# Substitutions in a minibinder against Cupin

The target is Cupin, possibly a single domain of it.

Target sequence: MAKCRVFAIDQGLKTVVEDGLYTKHLFGTNVSVSVVKFVAPKGPEIPAKAHHHGEEISLQIIGGCNVIEGPGLGDPEDPVTDMAPNMALVIPGGLSHYGENFMGPEGASMRLNVVTPPRAEFGPEDGAPYYPLKNRDDAA

Starting binder: MREPKSEEAWEELARLFNEFYDRVDEIFYGGKISDPEEMQEAFDEAVDYYHEEFKKYYEKYGQ

Folding the sequences together gives this model.
Amino acid sequence: MAKCRVFAIDQGLKTVVEDGLYTKHLFGTNVSVSVVKFVAPKGPEIPAKAHHHGEEISLQIIGGCNVIEGPGLGDPEDPVTDMAPNMALVIPGGLSHYGENFMGPEGASMRLNVVTPPRAEFGPEDGAPYYPLKNRDDAA
Amino acid sequence: MREPKSEEAWEELARLFNEFYDRVDEIFYGGKISDPEEMQEAFDEAVDYYHEEFKKYYEKYGQ
Repeated sequence: MAKCRVFAIDQGLKTVVEDGLYTKHLFGTNVSVSVVKFVAPKGPEIPAKAHHHGEEISLQIIGGCNVIEGPGLGDPEDPVTDMAPNMALVIPGGLSHYGENFMGPEGASMRLNVVTPPRAEFGPEDGAPYYPLKNRDDAA
Repeated sequence: MREPKSEEAWEELARLFNEFYDRVDEIFYGGKISDPEEMQEAFDEAVDYYHEEFKKYYEKYGQ
């Protein structure tokens, strides 16, 4: 591959949950880019789960999201960052987090996320998996 | 719809969502696919599969 790849972030999204969740993903060699769009009425009812992975940059485009740091156990001390359109958030690699989406006037909450894949320096010989395959917070 | 889900409906939704994420994680981090275009195809297929599973979920537990 020796050419730029481009896609429009709000066109051609694939349906995960009809009237709830739409997504699009672009895989590169060292990063991936995803668009996640939650829409009413089902979007607000989609369960949140805490997860962690390589470093993420998340851009809020439409609506809002409260990004909560922690394992998703309901600790009121867990830090919360309120994301609104035109805000960007850097989530350090390995930091557990999850989001609560708030529909904007458009009836949607949409983010663009850039995430690095795991690397050897983050791999199993040094600790637990970076991405919880079964959402370890829900295993209890 | 503003009514709370039953415990059974919540658990099944969480299960499906966790399964979807497990599949995506396997595609991205599982080490079996190194070509980005193959990853893209696998991702698109997974989305289509879980789209159908979520349709069955909402048919069973309400709309």

Every structure and binding outcome here is predicted by a model rather than measured.

## 1. P36D + D48E

Q: In the binder's second helix, Pro36 rests on target Phe27 and Gly28, and Asp48 forms a salt bridge with target Lys14. How does this variant compare with the starting design, the first incumbent?

A: Computed binding drops sharply, with no reliable placement on the target. Glutamate keeps the charge, so putting aspartate against an aromatic ring may be the costlier substitution.

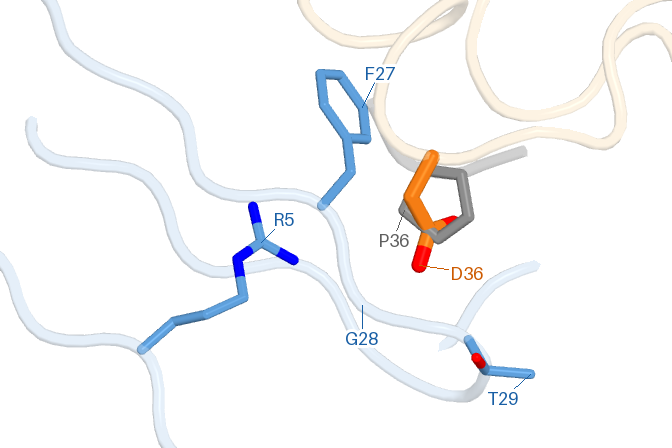
P36D near target Phe27 and Gly28, with the old side chain gray, the new one orange and the target blue. Dashes in these pictures mark polar contacts in a single prediction; some don't hold up in repeat predictions, and the text doesn't count them.

## 2. Y29H + H51L

Q: First-helix Tyr29 touches target Pro118; second-helix His51 touches target Thr15 and hydrogen-bonds to Glu18. What follows from replacing both?

A: The calculation strongly disfavors the variant and settles on no arrangement. Leucine cannot make that hydrogen bond, and histidine offers less packing surface than tyrosine; either could matter.

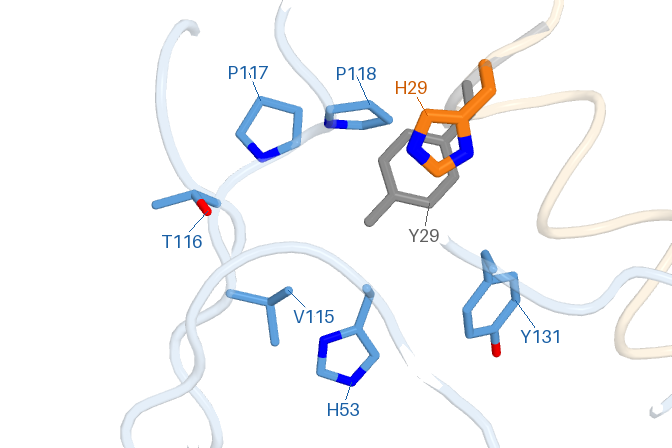
Y29H near target His53, Val115 and Pro118.

## 3. W10M + D25Y + V47Q

Q: Trp10 lies against target Pro47, Val47 lies against target Lys14, and Asp25 has no steady partner. How does this combination fare?

A: Computed binding falls steeply, leaving the docking uncertain. Losing a ring against proline, or making a nonpolar contact polar, could be responsible.

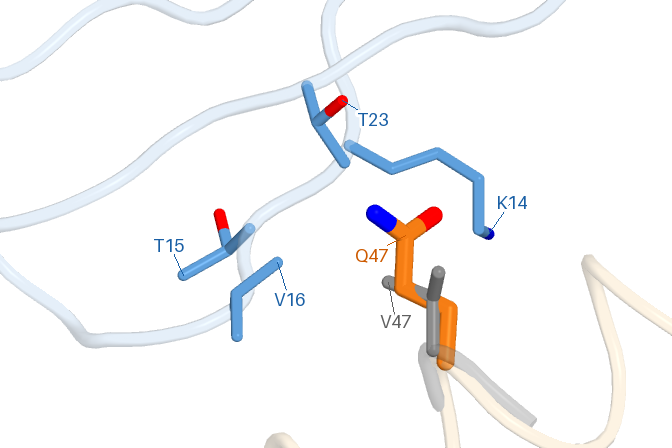
V47Q near target Lys14 and Thr23.

## 4. Q40M + H51Y

Q: Gln40 hydrogen-bonds to the backbone of target His25 and touches Phe27, while binder His51 bonds to target Glu18. What do methionine and tyrosine do?

A: They are heavily disfavored, and no trustworthy complex emerges. Methionine lacks glutamine's amide, and tyrosine may be too long to reproduce histidine's bond.

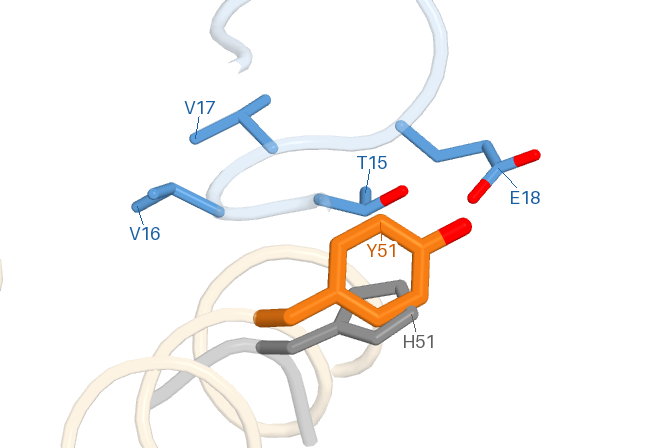
H51Y near target Thr15 and Glu18.

## 5. F43L + F54L

Q: Phe43 covers target Thr23, His25 and Phe27; Phe54 covers target Val16 and Val17. What happens with leucine at both positions?

A: Computed binding goes far down, with no dependable pose. Two smaller side chains probably leave these target strands poorly covered.

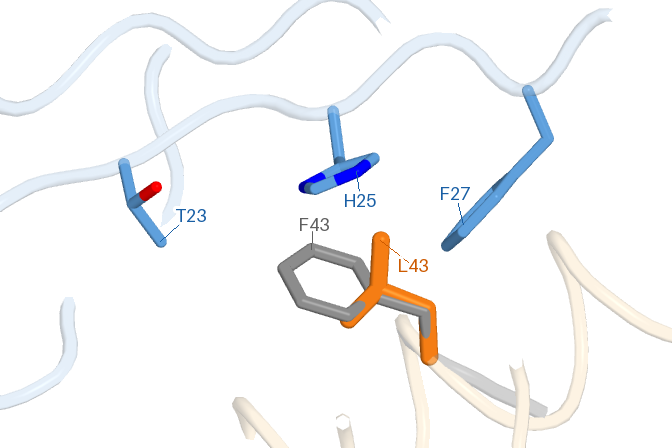
F43L near target Thr23, His25 and Phe27.

## 6. P36W + V47E + Y58F

Q: Pro36 meets target Phe27 and Gly28, and Val47 meets target Lys14. Tyr58 touches target Val17 and Lys42 and hydrogen-bonds to Glu45. What is the effect?

A: The calculation strongly disfavors the variant and cannot place it confidently. Added bulk, a partly buried charge and a missing hydroxyl are all possible causes.

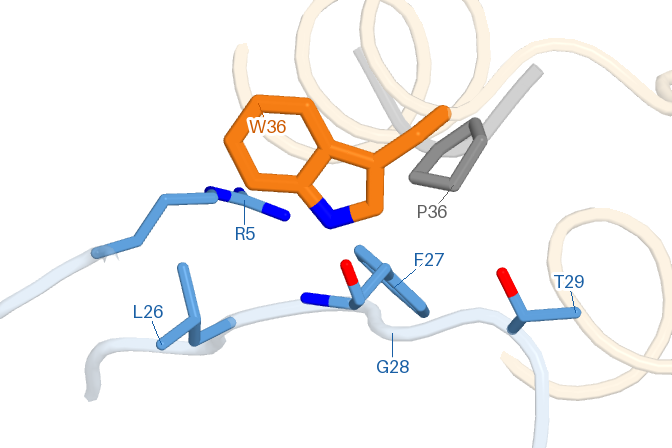
P36W near target Phe27 and Gly28.

## 7. A14H + F28A

Q: In the first helix, Ala14 grazes target Pro47, while Phe28 spans target Phe27, Ser32 and Thr116 through Pro118. How does growing one and shrinking the other turn out?

A: Computed binding goes up, and this variant becomes the incumbent. His14 packs against target Pro47, and Ala28 retains only target Phe27. Binder Asn18 now reaches target Lys49, and binder Asp25 hydrogen-bonds to target His51. Removing the ring may let the helix settle differently, though neither substitution is tested alone.

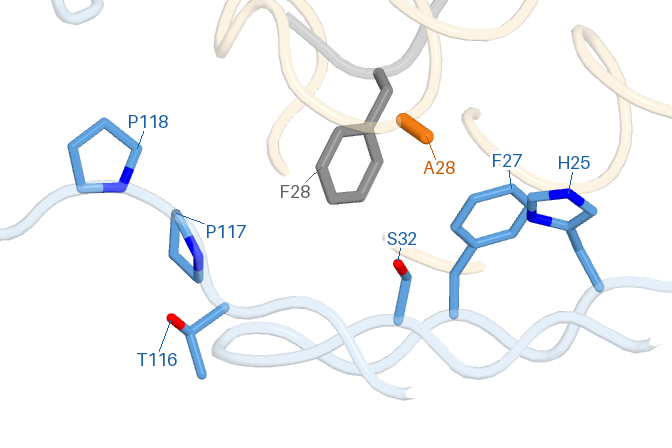
F28A near target Phe27, Ser32 and Pro118.

## 8. E3K + D22S + M39Q

Q: Loop residue Glu3 has no steady partner, Asp22 forms a salt bridge with target Lys49, and Met39 touches target Phe27. Which way does the prediction move?

A: The calculation favors this variant, making it the incumbent. Ser22 hydrogen-bonds to target Lys49 and adds contact with Pro124. Gln39 still touches target Phe27, and Lys3 stays free. Small, polar serine may fit better between the target's loops, but the credit cannot be divided.

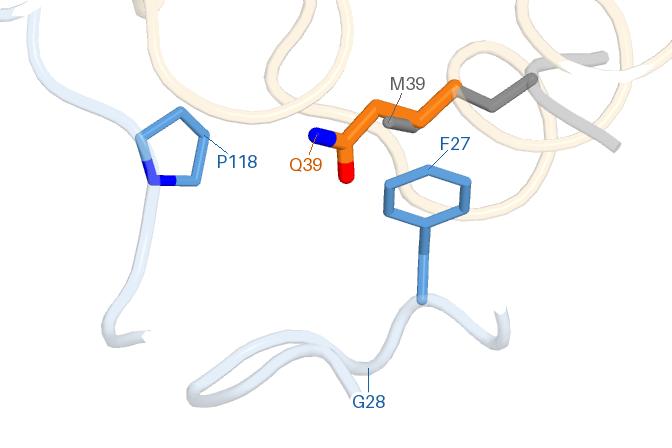
M39Q near target Phe27 and Gly28.

## 9. H14A + Y29F

Q: In the incumbent, His14 brushes target Pro47 and Tyr131. Tyr29 lies against target His53 and Val115, with a backbone-to-backbone hydrogen bond to Arg119. What comes of trimming both?

A: Computed binding goes down. Ala14 touches target Tyr130; Phe29 adds target Pro118 and Phe122 but loses the backbone bond. Binder Tyr21 also leaves target Ala48. The extra packing perhaps fails to compensate for a shifted helix.

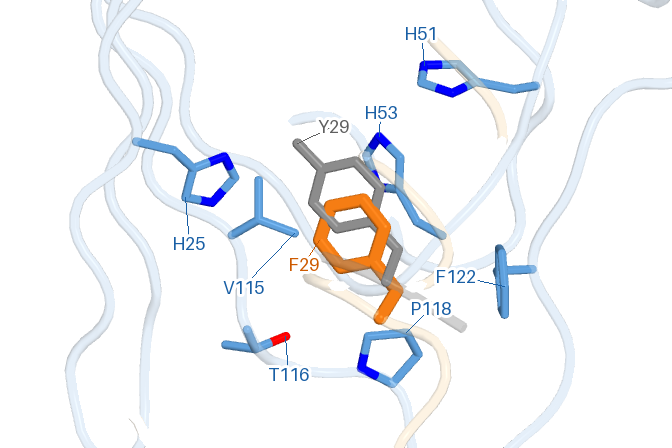
Y29F near target His53, Val115 and Phe122.

## 10. N18F + I27A + Q40E

Q: Asn18 hydrogen-bonds to target Lys49, Ile27 skims target Phe27, and Gln40 bonds to the backbone of target His25. How is this set received?

A: It is disfavored by the calculation. Phe18 packs against target Lys49, Pro124 and Tyr130, Ala27 remains marginal, and Glu40 bonds to the backbone of target Phe27 instead. Both binder positions 18 and 22 lose their hydrogen bonds to target Lys49, a plausible cost.

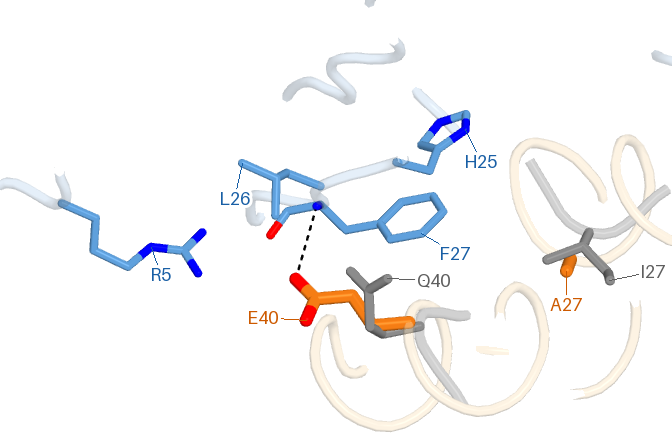
Q40E and I27A near target His25 and Phe27.

## 11. Y21A + G31F + D48N

Q: Tyr21 hydrogen-bonds to the backbone of target Pro47 and touches Ala48 and Lys49. The binder's loop Gly31 grazes target Pro118 through Ala120, and its Asp48 pairs with target Lys14. What results?

A: Computed binding is essentially unchanged, so the incumbent stays. Ala21 keeps only target Lys49, Asn48 disengages, and binder Asn18 and Ser22 lose their hydrogen bonds. Compensation may come from Phe31 packing on target Arg119 and Ala120, and from binder Lys5 and Tyr58 engaging target Glu45.

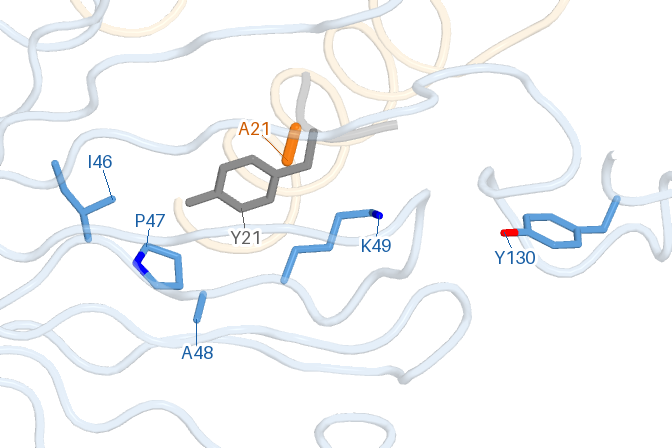
Y21A near target Pro47, Ala48 and Lys49.

## 12. L13N + Y58E

Q: Leu13 lightly contacts target Glu45 and Pro47; Tyr58 rests on target Val17 and Lys42. What do polar replacements do?

A: Computed binding plunges, and the pose is unresolved. Glutamate removes a ring and brings negative charge near target Glu45, while asparagine may weaken the binder's first helix.

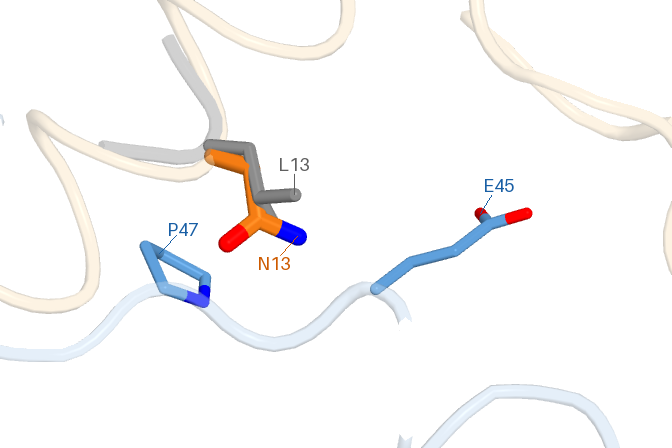
L13N near target Glu45 and Pro47.

## 13. R15M + D48Q

Q: Arg15 has no lasting target contact, and Asp48 pairs with target Lys14. What follows when both become neutral?

A: The calculation is about indifferent, and the incumbent remains. Neither new side chain holds a contact. Binder Asp44 takes over the salt bridge to target Lys14, which may explain the tolerance.

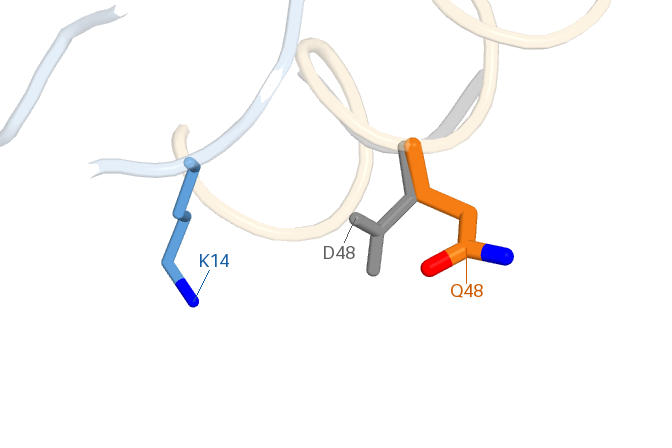
D48Q near target Lys14.

## 14. R2L + F20K

Q: Loop residue Arg2 has no steady partner, whereas Phe20 sits on target Val16. How does this pair perform?

A: It is strongly disfavored, with no credible docking. The likelier cause is lysine's charge against a hydrophobic patch.

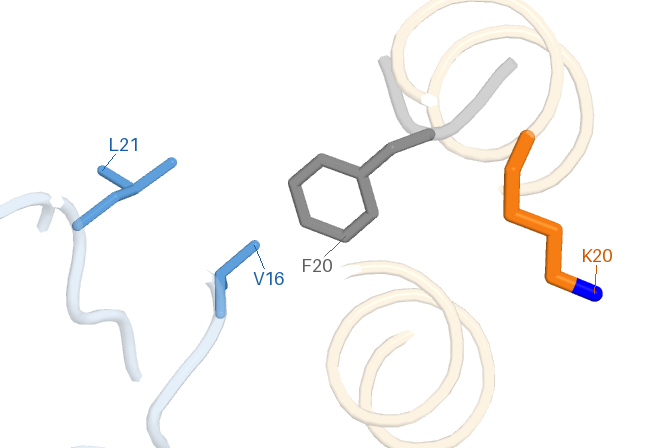
F20K near target Val16 and Leu21.

## 15. F20Y + G30D + F43M

Q: Phe20 contacts target Val16, Gly30 skims the target loop around Arg119, and Phe43 covers target Lys24, His25 and Phe27. Where does this variant land?

A: Computed binding holds roughly level, leaving the incumbent in place. Tyr20 keeps its partner, Asp30 stays peripheral, and Met43 retains target His25 and Phe27. Preserved hydrophobic packing probably suffices.

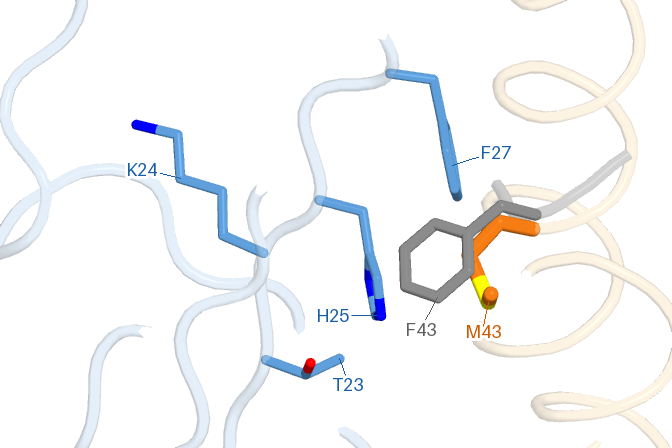
F43M near target Lys24, His25 and Phe27.

## 16. E11Y + Q40K

Q: Glu11 makes no steady contact; Gln40 bonds to the backbone of target His25 and touches Phe27. What changes?

A: Computed binding scarcely moves, and the incumbent stands. Tyr11 stays free, while Lys40 loses the bond but still packs against target Phe27. The bond appears dispensable here, perhaps offset by a salt bridge from binder Lys5 to target Glu45.

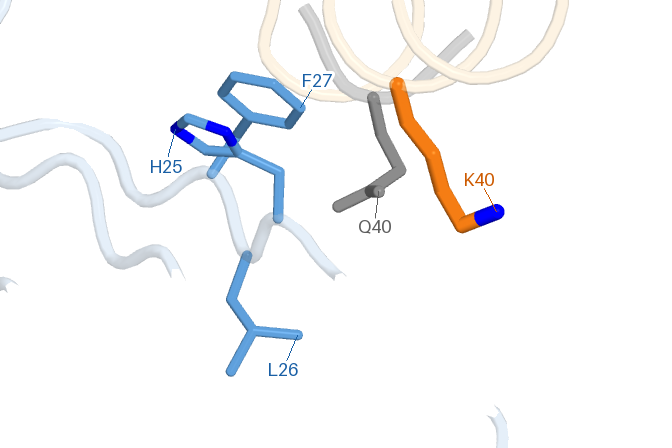
Q40K near target His25 and Phe27.

## 17. R2L + Y21W + D44V

Q: Arg2 is unengaged, Tyr21 binds along target Pro47 through Lys49, and Asp44 touches target Lys14. What does the calculation make of these substitutions?

A: It disfavors them heavily and finds no convincing pose. Tryptophan may crowd a site that accepts alanine, and valine is uncharged and poorly suited to helices.

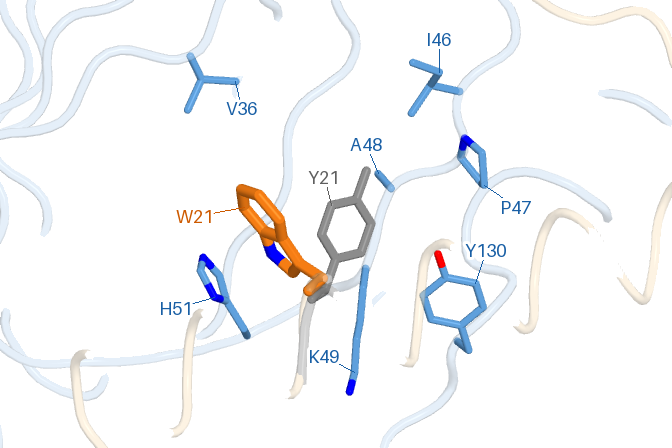
Y21W near target Pro47, Ala48 and Lys49.

## 18. N18M + D44Q

Q: Asn18 hydrogen-bonds to target Lys49, and Asp44 lies against target Lys14. How do longer side chains fare?

A: Down goes computed binding, steeply and without a reliable complex. Methionine gives up the hydrogen bond and glutamine gives up the charge, so weaker pairing with either lysine could explain it.

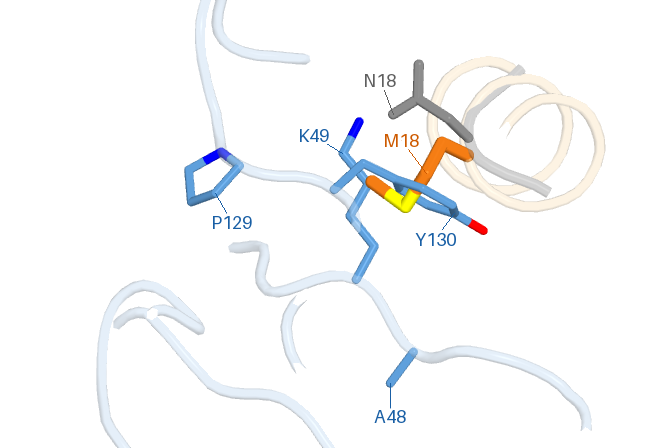
N18M near target Lys49 and Tyr130.

## What the target wants

The best design is variant 8, carrying E3K + A14H + D22S + F28A + M39Q. The calculation strongly favors it over the start and models its interface confidently.

Final binder: MRKPKSEEAWEELHRLFNEFYSRVDEIAYGGKISDPEEQQEAFDEAVDYYHEEFKKYYEKYGQ

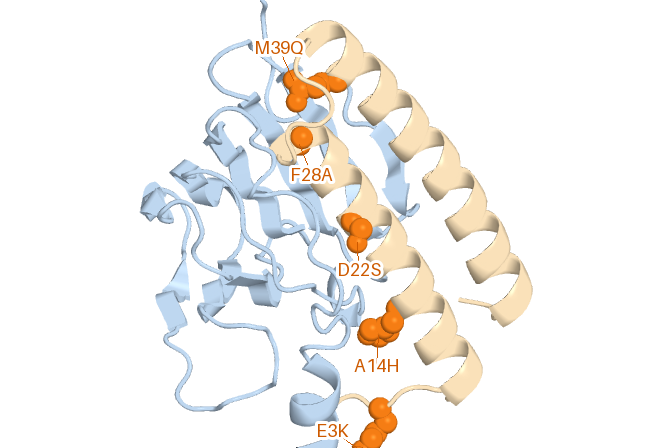
The final complex, with the target pale blue, the binder pale orange and the substituted side chains as orange spheres.

Because substitutions come in groups, preferences at single positions are inferences. The predictions favor aromatic cover of target Val16 and Val17 by binder Phe17, Phe20, Phe54 and Tyr58, with tyrosine also accepted at 20. Around target Phe27, they favor small Ala28, compact Pro36, Gln39, and phenylalanine or methionine at 43.

For polar contacts, they favor Asn18 and Ser22 facing target Lys49, Asp25 facing target His51, and the binder's own His51 facing target Glu18. Tyr29 is preferred beside target His53, as are Asp44 and Val47 beside target Lys14. Binder position 48 tolerates neutral amides, and 40 tolerates lysine.

The predictions argue against charge at binder positions 20, 36 and 58, hydrophobic replacements at 18, tryptophan at 21 or 36, and shrinking Phe43 and Phe54 together.